How can a binder grip a surface where greasy and charged side chains lie side by side? This site, on a response regulatory domain-containing protein from Alphaproteobacteria, mixes leucines, valines and aromatic rings with acids and bases across helices and strands. Covering the former sheds water favorably, while burying the latter is costly without a polar partner.

Target sequence: MDRLLSSSPPYALVVEGHVLVRMDAVAILEDAGFRVLDVVTGDEAMHLLDQHGREFALLFIAVGLSGQHDGFALARKAASEHPHIGILVASGHHTPAPGDLPDTACFIEKPFSAGVVHDHLRRILPDDRKPEALKSGSSPLRGL

Starting nanobody: EVQLVESGGGLVQAGGSLRLSCVASGIISENNKMAWYRQPPGNERDWVATIFPGITAYADSVKGRFTVSRDNAKNTLYLQMNSLEPEDTATYYCWDGANDIWGQGTLVTVSS

Computed backbone of the complex, before any changes:
Amino acid sequence: MDRLLSSSPPYALVVEGHVLVRMDAVAILEDAGFRVLDVVTGDEAMHLLDQHGREFALLFIAVGLSGQHDGFALARKAASEHPHIGILVASGHHTPAPGDLPDTACFIEKPFSAGVVHDHLRRILPDDRKPEALKSGSSPLRGL
Amino acid sequence: EVQLVESGGGLVQAGGSLRLSCVASGIISENNKMAWYRQPPGNERDWVATIFPGITAYADSVKGRFTVSRDNAKNTLYLQMNSLEPEDTATYYCWDGANDIWGQGTLVTVSS
């Protein structure tokens, strides 16, 4: 009987070097119901994934990729080693070409809205890895 | 605004233990990511440990020997260091990741 304990919010990891973009991504994901851990570097993100990868439901890489190599490398490694994690990549510089991102990662453009992010999360995450607000069965609003 | 002050460093023989403290002078959200770093003499600052609600993570060189913890009522972050080795000799820094604030550091010297 652990329903109360299993209702703990799922974890999301945000990797972004730019503080304002990082804070925006954190706010959007917290509003969706995640516990969000944000980091600036791919190296710290890798250590967190290595030690706690089973606890994360979502990896959000909202990077203006200096060299772009680190953000794409992080997405590929996470997809290979932690296939249960949903991966969103956000960029304002260009749309990824085939091969830039793992096939299982989803791309969104910067600037991104809460609605766009939440819609992608509903599609890519299974219900058991979603916070309650994103699960199927959330009532559509009427008359607002 | 928020200031971080580390203490508890000193000279210890290899195999010994120390407990470092990092006291915040202002209010720190319990949801802030906080971390310990260390700078060995003549080297760059290295990540040691991170604490976040429900999550702790450690560098490979300290895993199993060091334990990070926090007491939110006292605005204090701790690092329990056991089985110390000469390679652990460094100045240890506390970091508040939400505000990018560093403490002044506390020196740990481990003699063989």

Every structure and binding effect here is inferred by computation, and none has been observed. Residues are numbered sequentially along each chain, without an antibody numbering scheme.

At the start, the binder's CDR2 loop makes most of the contacts, lying against target Tyr11, Val36, Leu37, Leu48, Gln51, His52 and Phe56. Binder Lys33 and Thr50 pair with target Glu44. Each mutant is made from and compared with the incumbent, the best design so far.

What do F52Y and I55T do together in CDR2?

Prediction: They are damaging, and the starting design stays. Binder Phe52 covers target Val36 and Leu37, while Ile55 nestles among target Tyr11, Leu37, His52 and Phe56. The mutant cannot be placed reliably. Both substitutions bring hydroxyls to largely nonpolar contacts, a plausible cost.

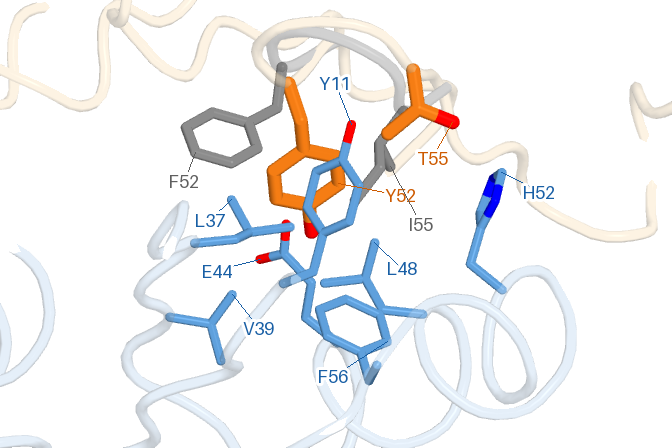
F52Y and I55T overlaid on the earlier pose near target Tyr11, Leu37 and Phe56, with old side chains gray, new ones orange and target residues blue. These views use one predicted model apiece and draw its polar contacts as dashes; the text counts only contacts that most of the models share.

How does the binder fare with I55H and Y58T?

Prediction: It is less likely to bind, so neither is kept. No dependable pose emerges. Histidine may suit Ile55's greasy niche poorly, but the loss of Tyr58, whose backbone bonds to target Gln51, could also contribute.

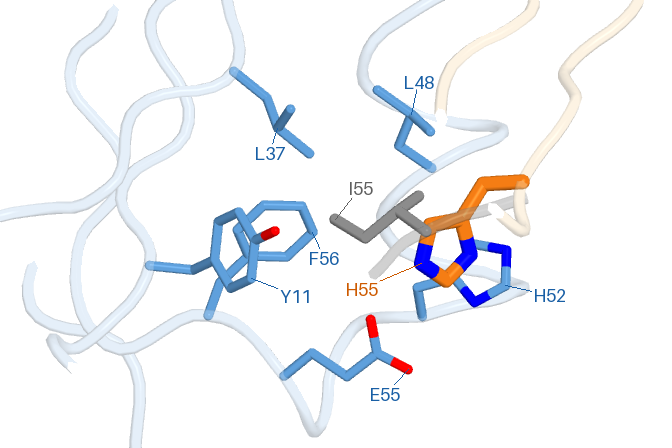
I55H beside target Tyr11, Leu37, His52 and Phe56.

What about T56I in CDR2 with A98R in CDR3?

Prediction: The pair is advantageous and enters the incumbent. Position 56 keeps its backbone hydrogen bond to target His52. Ala98 has no steady partner, whereas the long, positive Arg98 forms a salt bridge with target Glu30. That may explain the gain, though neither substitution is tested alone.

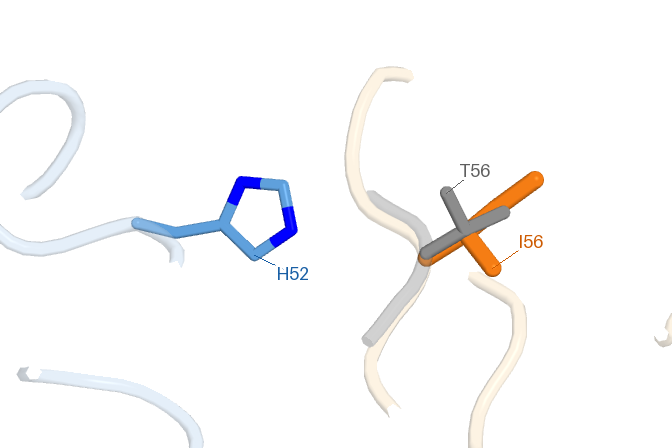
T56I next to target His52.

What follows from K33E and F52R?

Prediction: They are severely harmful and are dropped. In the incumbent, Lys33 touches target Leu37 and bonds to the Asp38 backbone, while Phe52 spans target Tyr11 and Arg35 through Leu37. The mutant has no trustworthy pose. Glutamate may be repelled by Asp38, and arginine may sit badly on the nonpolar patch.

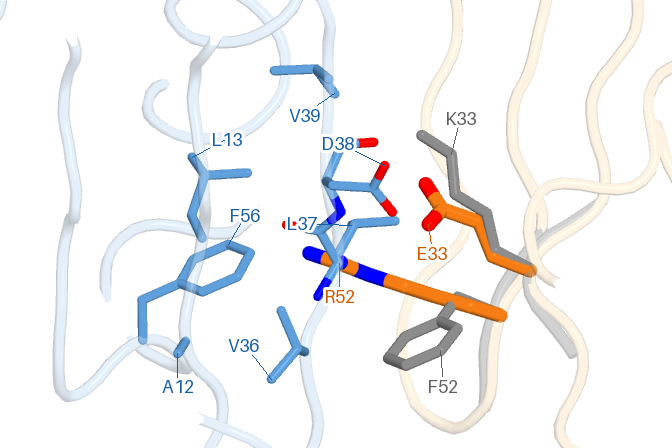
K33E and F52R overlaid on the earlier pose near target Val36, Leu37 and Asp38.

Does I56V make a difference?

Prediction: It is tolerated but brings no gain, so Ile56 stays. The hydrogen bond to target His52 persists, presumably because it uses the backbone, which trimming one carbon leaves intact.

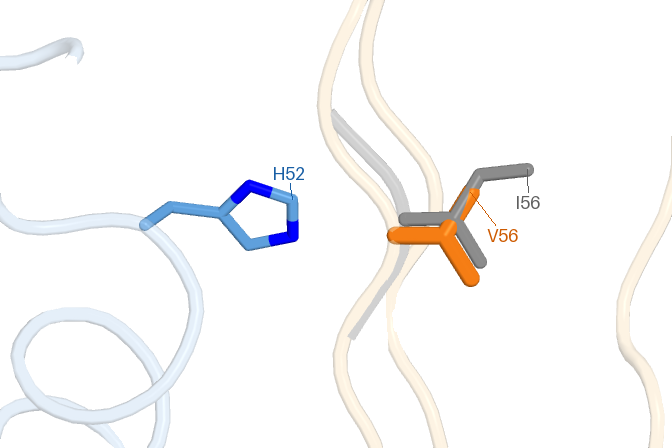
I56V next to target His52.

How do K33N in CDR1 and P53R in CDR2 play out?

Prediction: The modelled interface improves, and both carry forward. Asn33 keeps lysine's contacts and adds a hydrogen bond to target Asp38. Arg53 trades proline's backbone bond to target Tyr11 for packing against Tyr11 and Arg35, despite the latter's like charge. Elsewhere, binder Trp95 meets target Val40, and Asp100 reaches target Val19 and Arg22. The credit cannot be divided.

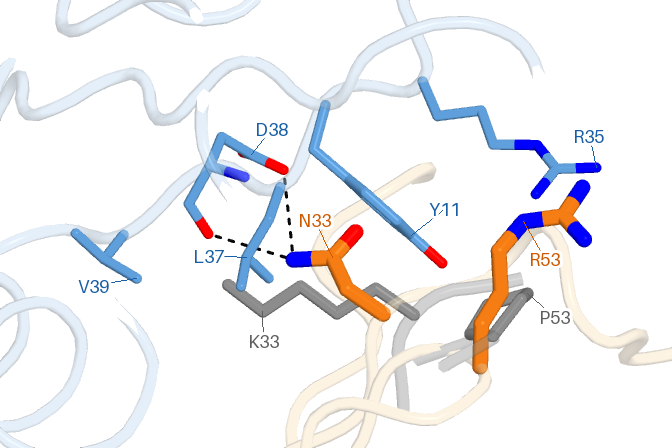
K33N and P53R with target Tyr11, Arg35, Leu37 and Asp38.

What happens with F52D and W95E?

Prediction: The mutant is far less likely to bind and is set aside. Phe52's broad contact and Trp95's hold on target Val40 give way to an uncertain pose. Two acids are probably poor stand-ins for rings that cover nonpolar surface.

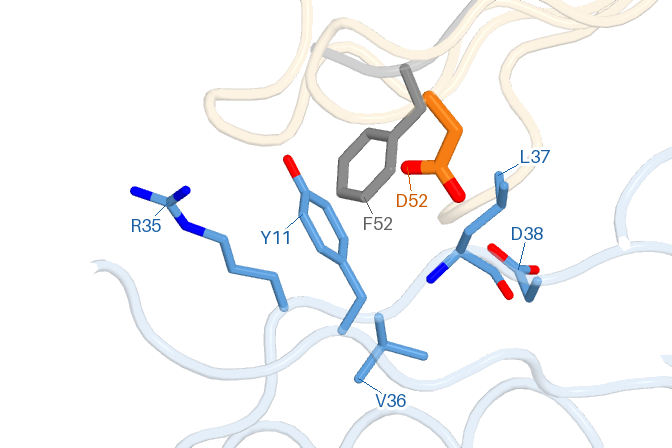
F52D overlaid on the earlier pose near target Tyr11, Arg35, Val36 and Leu37.

And F52L with W95A?

Prediction: This pair is highly damaging, and the incumbent stands. Leu52 reaches only target Leu37, and Ala95 loses Val40. Binder Asn33 and Arg53 also shed contacts, although Arg98 picks up target Met23 and Asp38. Being nonpolar seems insufficient, with size mattering at one or both positions.

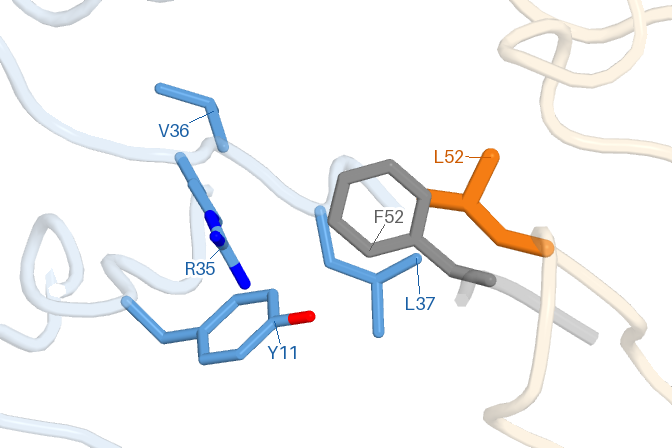
F52L against target Tyr11, Arg35, Val36 and Leu37.

What is the effect of G97R in CDR3?

Prediction: It is helpful and joins the incumbent. Glycine only grazes target Asp38, but arginine bonds to that residue's backbone and forms a salt bridge with target Glu44. Binder Trp47 and Thr50 gain hydrogen bonds to Glu44 too. Satisfying this acid apparently outweighs losing binder Tyr37's packing on it and Asp100's bridge to target Arg22.

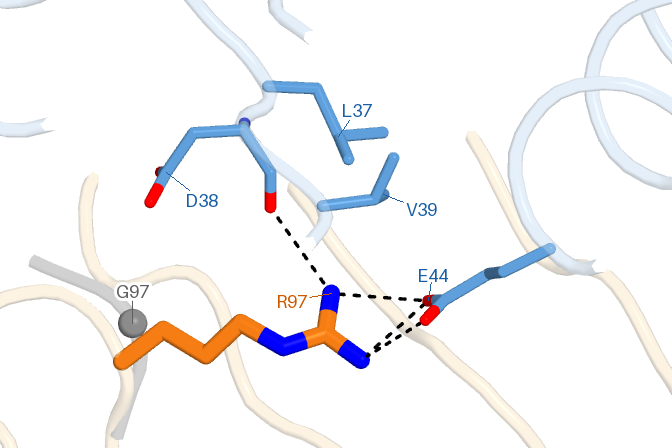
G97R with target Leu37, Asp38, Val39 and Glu44.

What does I55T do on its own?

Prediction: It is very harmful, so Ile55 remains. Its packing against target Tyr11, Leu37, His52 and Phe56 is replaced by no reliable pose. Threonine is branched like isoleucine but shorter and polar, suggesting that this niche needs hydrocarbon bulk.

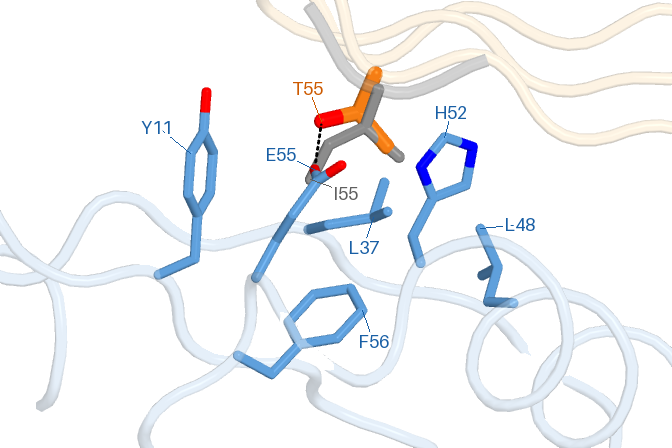
I55T among target Tyr11, Leu37, His52 and Phe56.

Where do T50I and W95D lead?

Prediction: The modelled interface deteriorates sharply, and both are discarded. Thr50 touches target Leu37 and bonds to Glu44, whereas isoleucine, lacking a hydroxyl, simply rests on target Leu48. Asp95 loses target Val40, and binder Trp47 releases Glu44. Lost polar partners and lost packing could both be responsible.

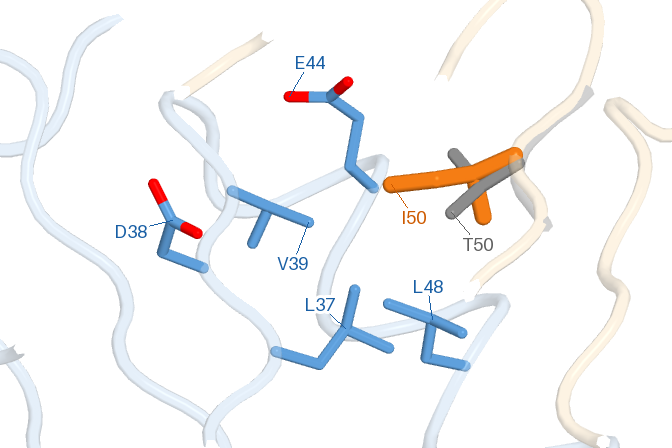
T50I near target Leu37, Glu44 and Leu48.

How do R53Y and Y58I compare with the incumbent?

Prediction: Together they are harmless but no better, and are not adopted. Tyr53 covers target Tyr11 and Arg35 without arginine's like charge. Ile58 loses the backbone bond to target Gln51, only brushing it and His47, while binder Asp60 gains a backbone bond to that histidine. Gains and losses may cancel.

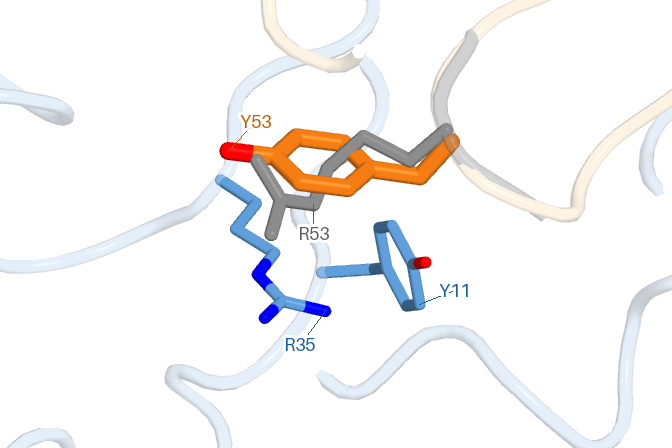
R53Y beside target Tyr11 and Arg35.

What comes of G54E in CDR2?

Prediction: It is advantageous and is retained. Glycine scarcely meets target Tyr11 and His52, while glutamate both packs against Tyr11 and hydrogen-bonds to it. Binder Arg53 gains a bond to the same tyrosine. A longer polar side chain seems to exploit both the ring and its bonding capacity.

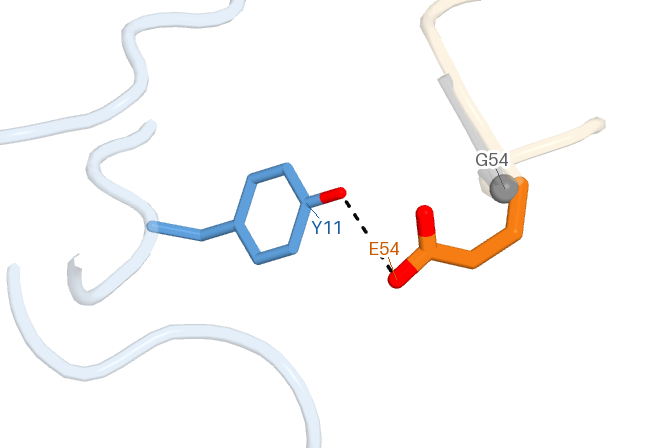
G54E next to target Tyr11.

How does the interface respond to A57T?

Prediction: It deteriorates in the model, so Ala57 stays. Alanine rests on target Leu48, and threonine touches His47 as well. The added contact does not explain the decline; perhaps a branched, polar group fits this space poorly.

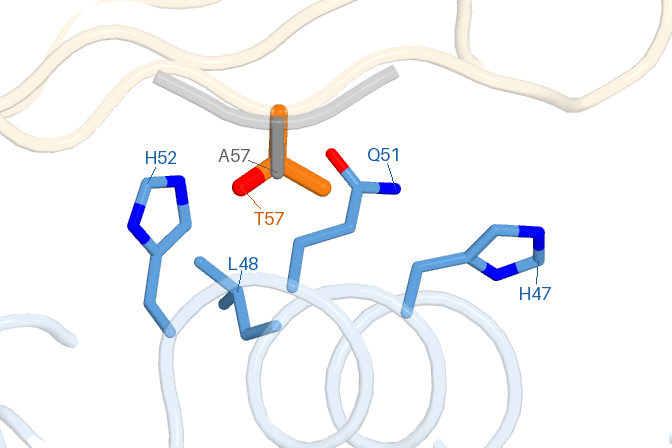
A57T near target His47, Leu48, Gln51 and His52.

What about D100Y in CDR3?

Prediction: The substitution is harmful and is not kept. Aspartate and tyrosine both lie against target Val19, so the contacts leave the result unexplained. Removing a negative charge near target Arg22 might matter, although the incumbent has no salt bridge there.

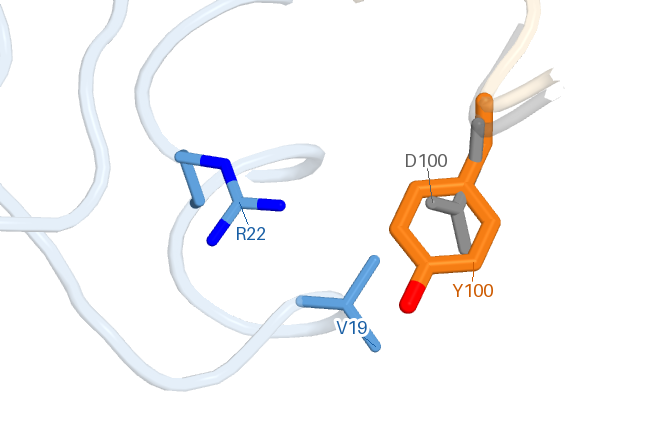
D100Y with target Val19 and Arg22.

What do I55V and I56Y do as a pair?

Prediction: They make binding much less likely, leaving the incumbent unchanged. Val55 keeps target Tyr11 and His52 but no longer reaches Phe56, while Tyr56 preserves the backbone bond to His52. The shortened reach fits the earlier results at position 55, though the bulky tyrosine may share the blame.

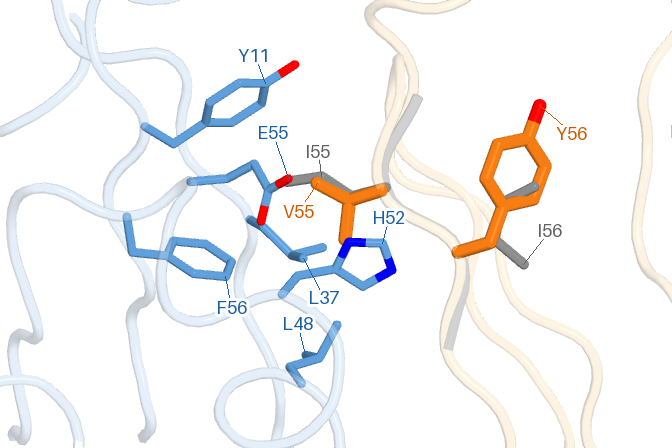
I55V among target Tyr11, Leu37, His52 and Phe56.

What results from N33K with D100N?

Prediction: The combination is strongly damaging and is rejected. Lys33 exchanges asparagine's hydrogen bonds with target Asp38 for salt bridges to Glu30 and Asp38, plus contacts with Val36 and Leu37. Binder Ile55 gains target Glu55, but Asn100 loses target Val19, Trp95 loses Val40 and Arg97 loses Val39. The new bridges seemingly cannot repay the loosening of CDR3.

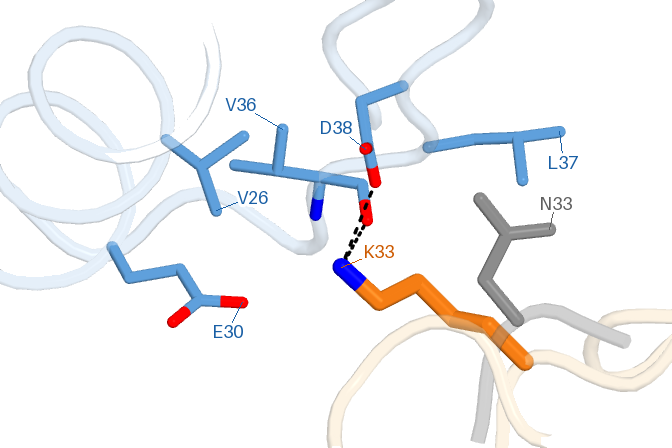
N33K near target Glu30, Val36, Leu37 and Asp38.

The best design overall carries K33N, P53R, G54E, T56I, G97R and A98R. It is predicted to be far more likely to bind than the start, with a confidently modelled interface.

Final nanobody: EVQLVESGGGLVQAGGSLRLSCVASGIISENNNMAWYRQPPGNERDWVATIFREIIAYADSVKGRFTVSRDNAKNTLYLQMNSLEPEDTATYYCWDRRNDIWGQGTLVTVSS

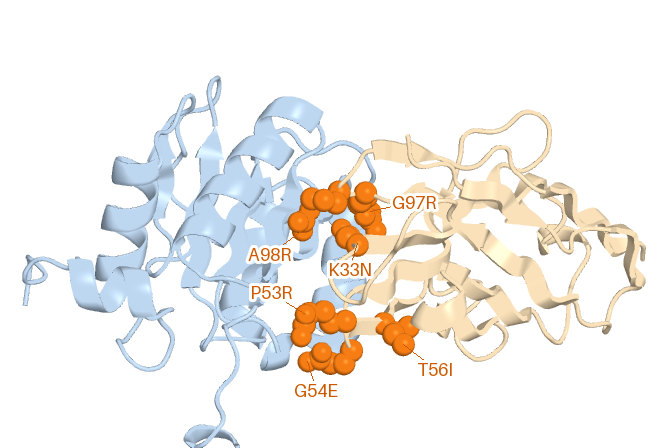
The final complex, with the target pale blue, the binder pale orange and side chains that differ from the start as orange spheres.

What, then, does this target want? The predictions favor a nonpolar core in CDR2: Ile55 against target Tyr11, His52 and Phe56, Phe52 across Val36 and Leu37, and small Ala57 on Leu48. In CDR3 they favor Trp95 on target Val40, although positions 52 and 95 are only ever changed alongside others.

Around that core, they favor matched polar partners. Binder Arg97 and Arg98 meet target Glu44 and Glu30, with Tyr37, Trp47 and Thr50 also bonding to Glu44. Binder Asn33 engages target Asp38, Glu54 grips target Tyr11, and Asp100 is preferred beside target Val19. Positions 56 and 58 bond through their backbones, and position 53 appears to accept arginine or tyrosine.

The predictions argue against shrinking the core's large side chains, putting polar or charged groups in the core, and assuming that an extra contact or salt bridge must help.